Side-chain swaps in a nanobody designed against a DUF1934 protein

The target was a DUF1934 domain-containing protein from Brevibacillus.

Target sequence: MQNVTIQLVITHTADRQTERTELRYPGRAANRENGWYFSYTEQVEGIGEVGTILKIALSEVTLLRQGKLQMKQVFAKGKSSECHYVSPHGRFRMETYTRMLRIEREEERPAAIRTQYQLWLDGQYLGEYELDVRIDWE

Starting nanobody, numbered sequentially: QVQLVESGGGLVQAGGSLRLSCAASGSIRVIVIMGWYRQAPGKERELVAAILTVNDRTYYADSVKGRFTISRDNAKNTVYLQMNSLKPEDTAVYYCAAGGNLYYYSYWGQGTQVTVSS

Predicted starting complex, target first:
């Protein structure tokens, strides 16, 4: 397993207004038969530690959170995914529709991800989201 | 940018009531959750109550269930925390918080002091 730095930027747009969240975590990377796995611990203010796995396959990205936040988002261009999102705020049905997914690789290793998606919570539309991930290999 | 301004804190005797208000302004359309956190001296900030803007679903910490009520006024972009049956252990700085996702609160108010005397 290798040490990496995981940099994430989440952009949310609703009704022509935009919010941007920037995050940076130390993490570990492992190559497996079905893709690259990145693990890191998120410190979510007011909630605590959340264990996170980012899986990058050929044309699919999975974001899995475990602990006080539990969710699994699967990003694949033109596909919907659904999960139960569990948080201190309750249990919700979350739906993700991926409009775009781009995975950039350097020397057969993932370097960056950009995905644009729409999000629903209990059938209520939350808006347009973009997730940008940059992986800094040590 | 979203700005959050709290009001309504103060000194109250045990068993009393206070109502906190949090007014949101700016890019409020992106907010999907608003909530109240509190921090007592020497303790970590803890979630007290939260409300989802899309369906008004609420959450309460176990320590305040049945005593505190979170509500909001969409027309004024204001969230309220009604605090009843206050106890000395409710003494803390109370912070309003908001976020555009369900797990990161990007916006925080300056805090308002609540002091409950015995």

All structures and outcomes described here were predicted by computation, and none was measured.

Compared with the starting design, the binder carrying G100L/L102Y showed essentially unchanged predicted affinity. In CDR3, Gly100 had formed backbone hydrogen bonds to the target's His12, Glu19 and Tyr129, and leucine retained only the last. Tyr102 preserved the contacts with the target's Tyr85 and Leu121 and reached Leu126, perhaps compensating. Neither swap was kept.

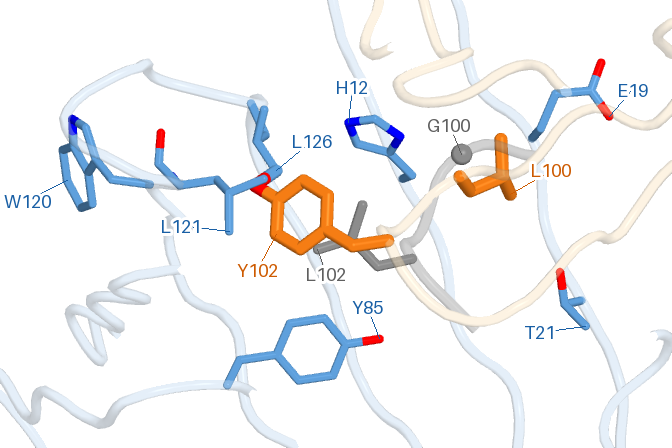
G100L and L102Y near the target's His12, Glu19, Tyr85 and Leu126, with old side chains gray, new ones orange and target residues blue. Dashes in these pictures mark polar contacts in a single prediction; some don't hold up in repeat predictions, and the text doesn't count them.

For the V30Y/G100E mutant, predicted binding weakened sharply, and the model could not place the binder reliably. Val30 in CDR1 had rested against the target's Gln17, Thr18 and Glu19. A bulky ring there, or an acid at position 100 beside Glu19, may have disrupted this patch.

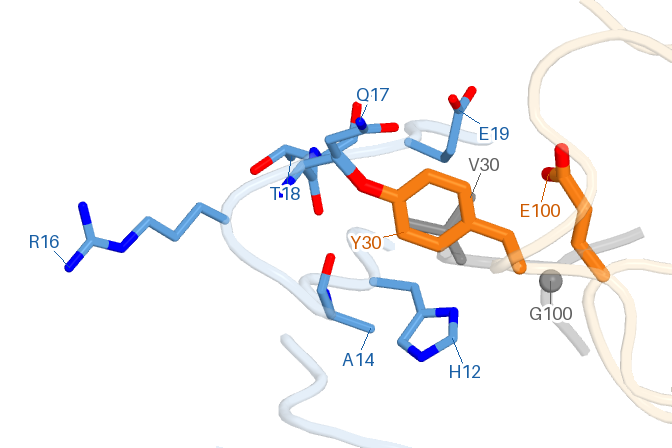
V30Y and G100E with the target's His12, Gln17, Thr18 and Glu19.

Relative to the starting design, L102I/S106N made the nanobody a better predicted binder. Both CDR3 replacements retained their predecessors' contacts, Ile102 with the target's Tyr85 and Leu121, and Asn106 with Thr21. Nearby, the binder's Tyr103 exchanged the target's Arg65 for Met94, while Tyr104 gained a hydrogen bond to Arg65, suggesting that the loop had settled differently. This became the best design so far.

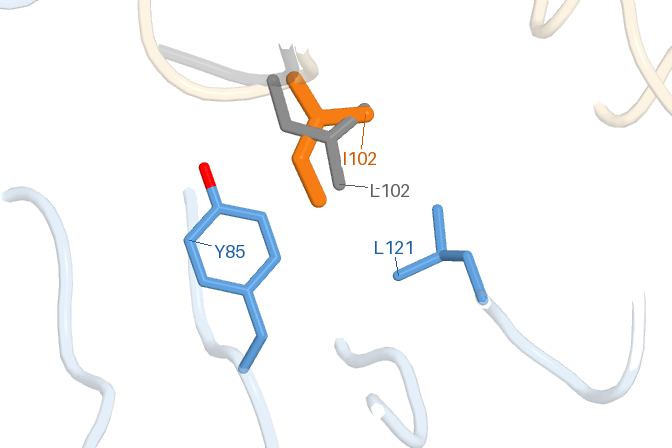
L102I beside the target's Tyr85 and Leu121.

R29K/N55T/Y105R yielded a binder expected to grip about as firmly as the best design so far. Lys29 lacked arginine's salt bridge to the target's Asp15, and Arg105 lost tyrosine's hold on His89. Closer contact between Thr55 in CDR2 and the target's Gln124 may have helped offset these losses. The swaps were dropped.

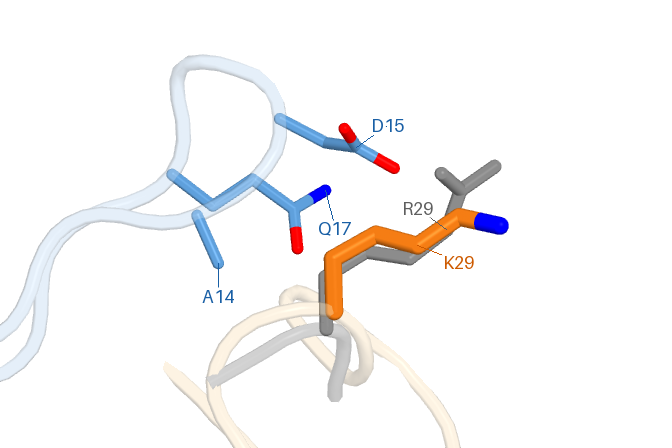
R29K beside the target's Asp15 and Gln17.

Adding I28L/I102L was predicted to make binding weaker. Both leucines reproduced the isoleucines' contacts, so these did not explain the decline. However, the binder's Tyr103 lost the target's Met94 and Tyr104 lost its bond to Arg65, hinting that branching at position 102 influenced its neighbours.

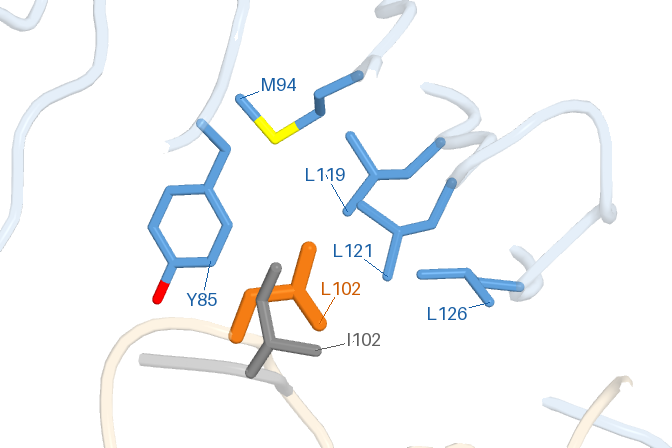
I102L among the target's Tyr85, Met94 and Leu121.

Against the best design so far, the binder carrying G26Y/Y103T showed little change in computed affinity and was set aside. Tyr26 in CDR1 found no stable partner. Thr103 traded the ring's contacts with the target's Leu69, Met71, Tyr85 and Met94 for a hydrogen bond to Tyr85, suggesting that an aromatic residue was dispensable here.

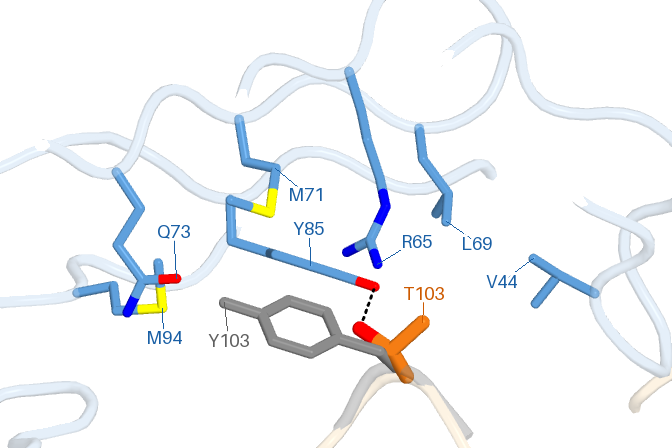
Y103T with the target's Leu69, Met71, Tyr85 and Met94.

For the V30M/A50P mutant, the modelled strength of binding fell. Pro50 in CDR2 lay closer against the target's His89 than alanine had, but Met30 lost valine's backbone hydrogen bond to His12. The binder's Ile28 and Arg29 also lost their backbone bonds to the target's Gln17, so the longer side chain may have displaced CDR1.

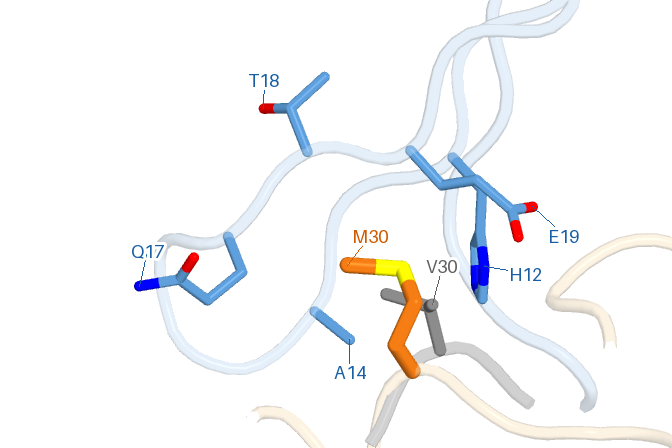
V30M beside the target's His12, Gln17, Thr18 and Glu19.

Relative to the best design so far, S27M/I102E/Y105F made a poorer predicted binder. Position 27 shifted from the target's Gln17 to Thr18. Glu102 kept isoleucine's contacts but placed a charge against the target's greasy Leu121, probably at a desolvation cost. Phe105, lacking tyrosine's hydroxyl, no longer held the target's His89, although a similar loss had been tolerated in the mutant containing Y105R.

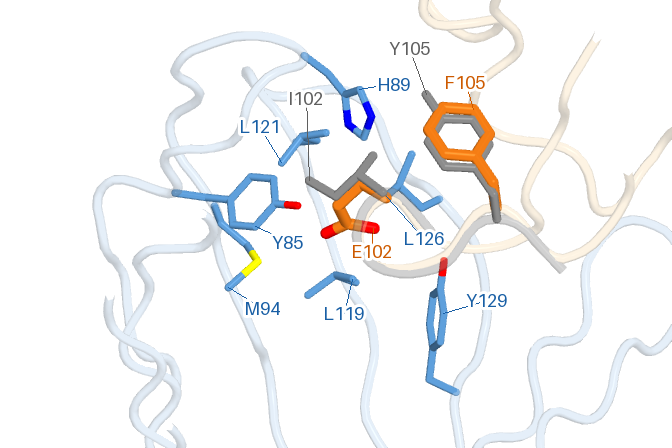
I102E and Y105F with the target's Tyr85, His89 and Leu121.

S27Q/I33Y yielded a binder with much the same predicted grip as the best design so far. In CDR1, Gln27 still met the target's Gln17 and Tyr33 still met His89. Both sites apparently accommodated larger residues without benefit, and neither swap was retained.

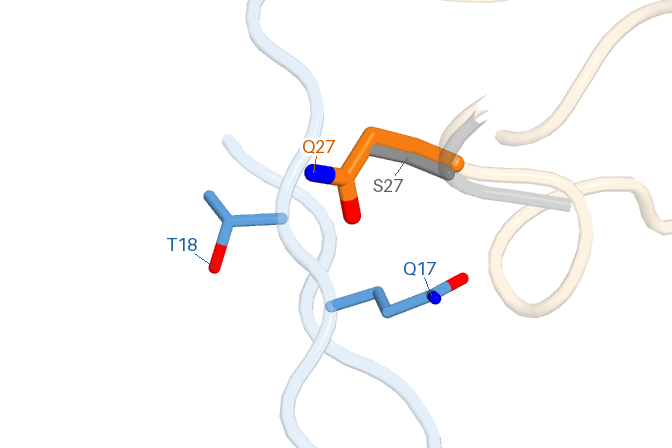
S27Q beside the target's Gln17 and Thr18.

Adding G26P/R29E/Y59Q was expected to weaken binding. Glu29 replaced the salt bridge to the target's Asp15 with a close pairing of negative charges, plausibly more costly than the earlier lysine. Pro26 made no lasting contact, and Gln59 in CDR2 kept the target's His89 but lost Pro88.

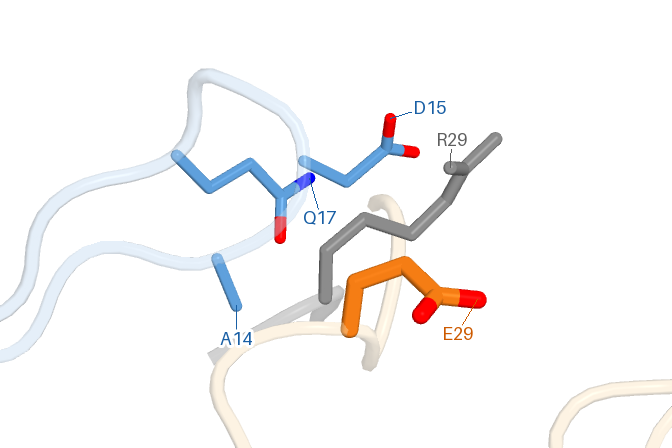
R29E beside the target's Asp15 and Gln17.

Compared with the best design so far, the binder carrying I33L/N55L/Y103I gained predicted affinity. Asn55 had only grazed the target's Gln124, whereas leucine settled against Phe92, Leu121 and Gln124, probably burying more nonpolar surface. Leu33 stayed on the target's His89, and the smaller Ile103 contacted Arg65 and Leu69. The swaps could not be credited separately, and all were carried forward.

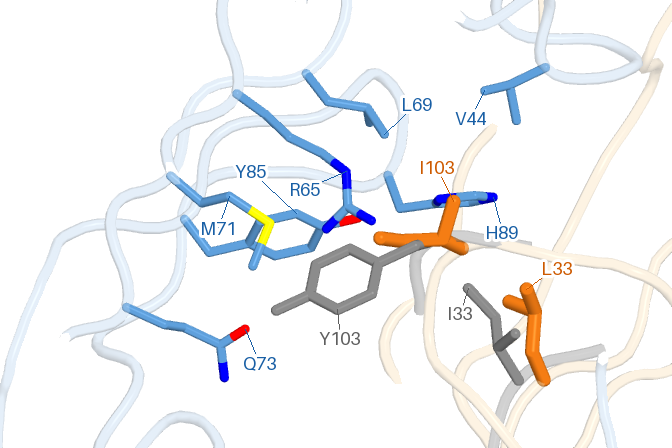
Y103I and I33L with the target's Arg65, Leu69, Tyr85 and His89.

For the L52I/Y59T mutant, predicted binding strengthened. In CDR2, Ile52 remained against the target's Phe92, while Thr59 kept His89 and gave up Pro88. The binder's Ala50 gained contact with that histidine and Ile103 with the target's Met71, so the branched residues may have allowed closer seating. This became the best design so far.

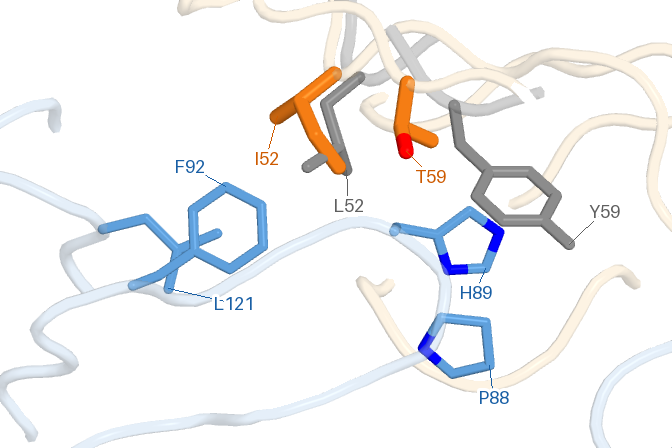
Y59T and L52I beside the target's Pro88, His89 and Phe92.

Relative to that design, V30L/G99R made a much poorer predicted binder. Leu30 touched more of the target than valine had but, like methionine, lost the backbone bond to His12. In CDR3, Gly99 had scarcely reached the target's Glu19, whereas arginine extended to Ile47. The added bulk may have shifted the loops, since the binder's Ile28 also lost its bond to the target's Gln17.

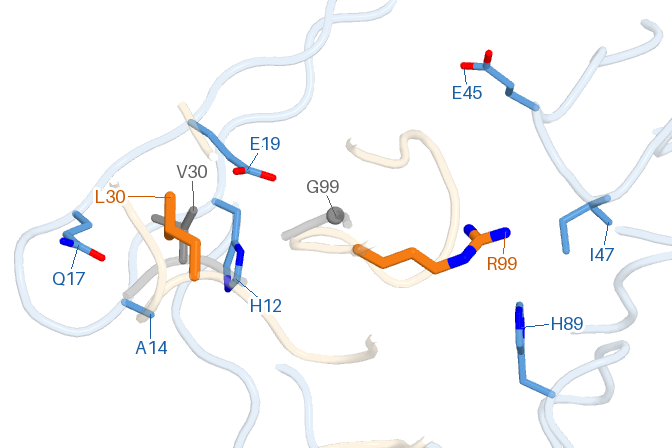
V30L and G99R with the target's His12, Gln17, Glu19 and Ile47.

L55N/I102L/I103Y yielded a binder expected to grip far less firmly than the best design so far. Asn55 gave up leucine's contacts with the target's Phe92 and Leu121. Leu102 additionally reached the target's Leu126, and Tyr103 reached Arg65 and Gln73, yet the binder's Asn101 and Tyr104 lost Thr21. The extra contacts apparently did not compensate for these losses.

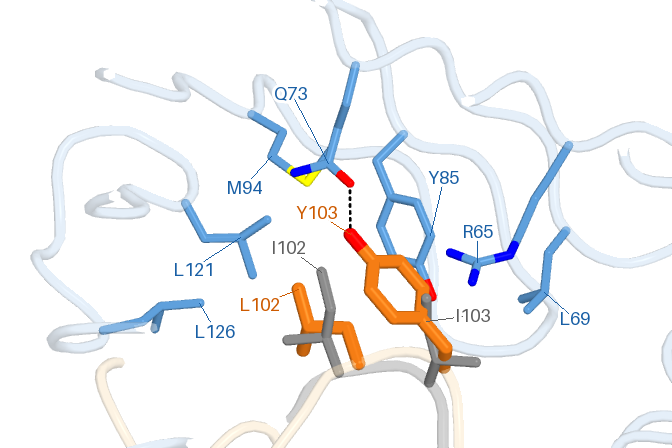
I103Y and I102L with the target's Arg65, Gln73, Tyr85 and Leu126.

Adding G26S/L55G/N106D was predicted to loosen binding. Ser26 merely brushed the target, and Gly55 exchanged leucine's nonpolar contacts for a backbone bond to the target's Gln124. Asp106 kept the target's Thr21 but lost asparagine's hydrogen bond to Glu19, as might be expected between acids.

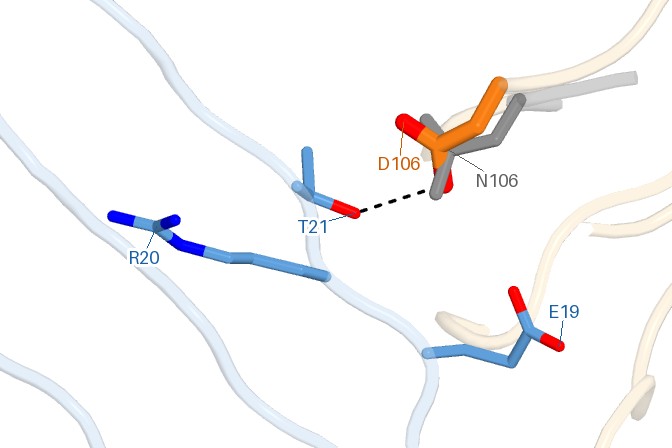
N106D beside the target's Glu19 and Thr21.

Against the best design so far, the binder carrying L55N/T59Y/I102L lost computed affinity. Tyr59 recovered the target's Pro88 and Leu102 again reached Leu126, but Asn55 only skimmed Phe92 and Leu121. The decline was smaller than when I103Y accompanied L55N/I102L, suggesting that tyrosine was more costly at position 103 than at 59.

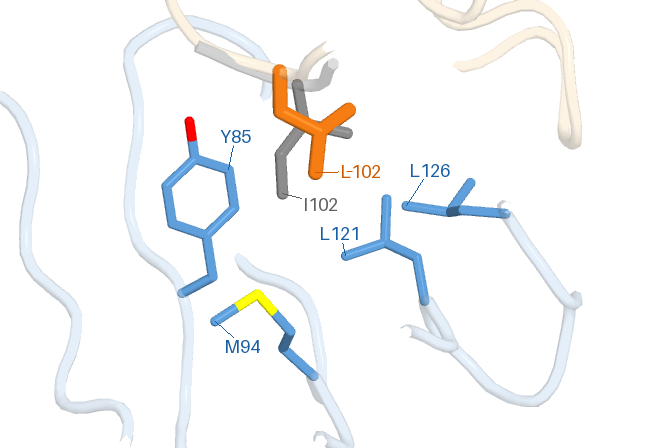
I102L with the target's Tyr85, Leu121 and Leu126.

For the L55H/N106Y mutant, predicted binding fell steeply. The more polar His55 kept the target's Phe92 and Gln124 but met Asp122 in place of Leu121. Tyr106 lost asparagine's hydrogen bonds to the target's Glu19 and Thr21, perhaps because the ring was too large to take its place.

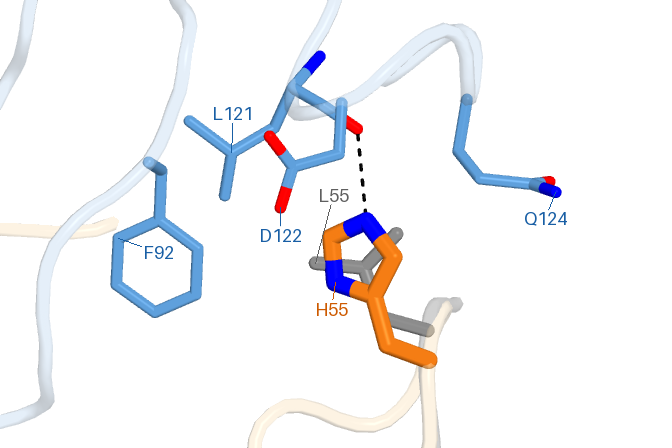
L55H among the target's Phe92, Leu121, Asp122 and Gln124.

The best design overall carried I33L/L52I/N55L/Y59T/L102I/Y103I/S106N. It was predicted to bind far better than the starting nanobody, with a confidently modelled interface.

Final sequence: QVQLVESGGGLVQAGGSLRLSCAASGSIRVIVLMGWYRQAPGKERELVAAIITVLDRTTYADSVKGRFTISRDNAKNTVYLQMNSLKPEDTAVYYCAAGGNIIYYNYWGQGTQVTVSS

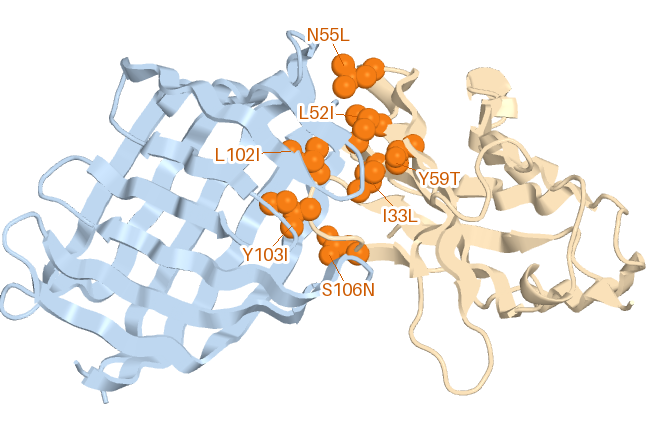
The final complex, with the target pale blue, the binder pale orange and the side chains that differ from the start as orange spheres.

Because swaps were always made in combination, the preferences at single positions remained inferences. Along the target's stretch from His12 to Thr21, the predictions favored backbone hydrogen bonds from binder residues 28 to 30 and Gly100, with a compact valine at 30, a positive residue at 29 facing Asp15, and a neutral asparagine at 106 bridging Glu19 and Thr21. On the target's nonpolar surfaces they favored aliphatic side chains: Ile52 and Leu55 against Phe92, Leu55 and Ile102 against Leu121, and Ile103 against Leu69, Met71 and Tyr85. The binder's Leu33, Thr59 and Tyr105 surrounded the target's His89. Its Tyr104, which bonded to the target's Glu42 and Arg65, and its salt bridges from Arg45 to Glu45 and Arg57 to Asp122 also supported the interface, although these residues were never varied.

The predictions argued against enlarging binder positions 30 and 99, placing acids near the target's Asp15, Glu19 or Leu121, putting a bulky ring at 106, and replacing Leu55 with a polar residue or glycine. Larger residues that added contacts were often predicted to bind no better, particularly when backbone hydrogen bonds were lost.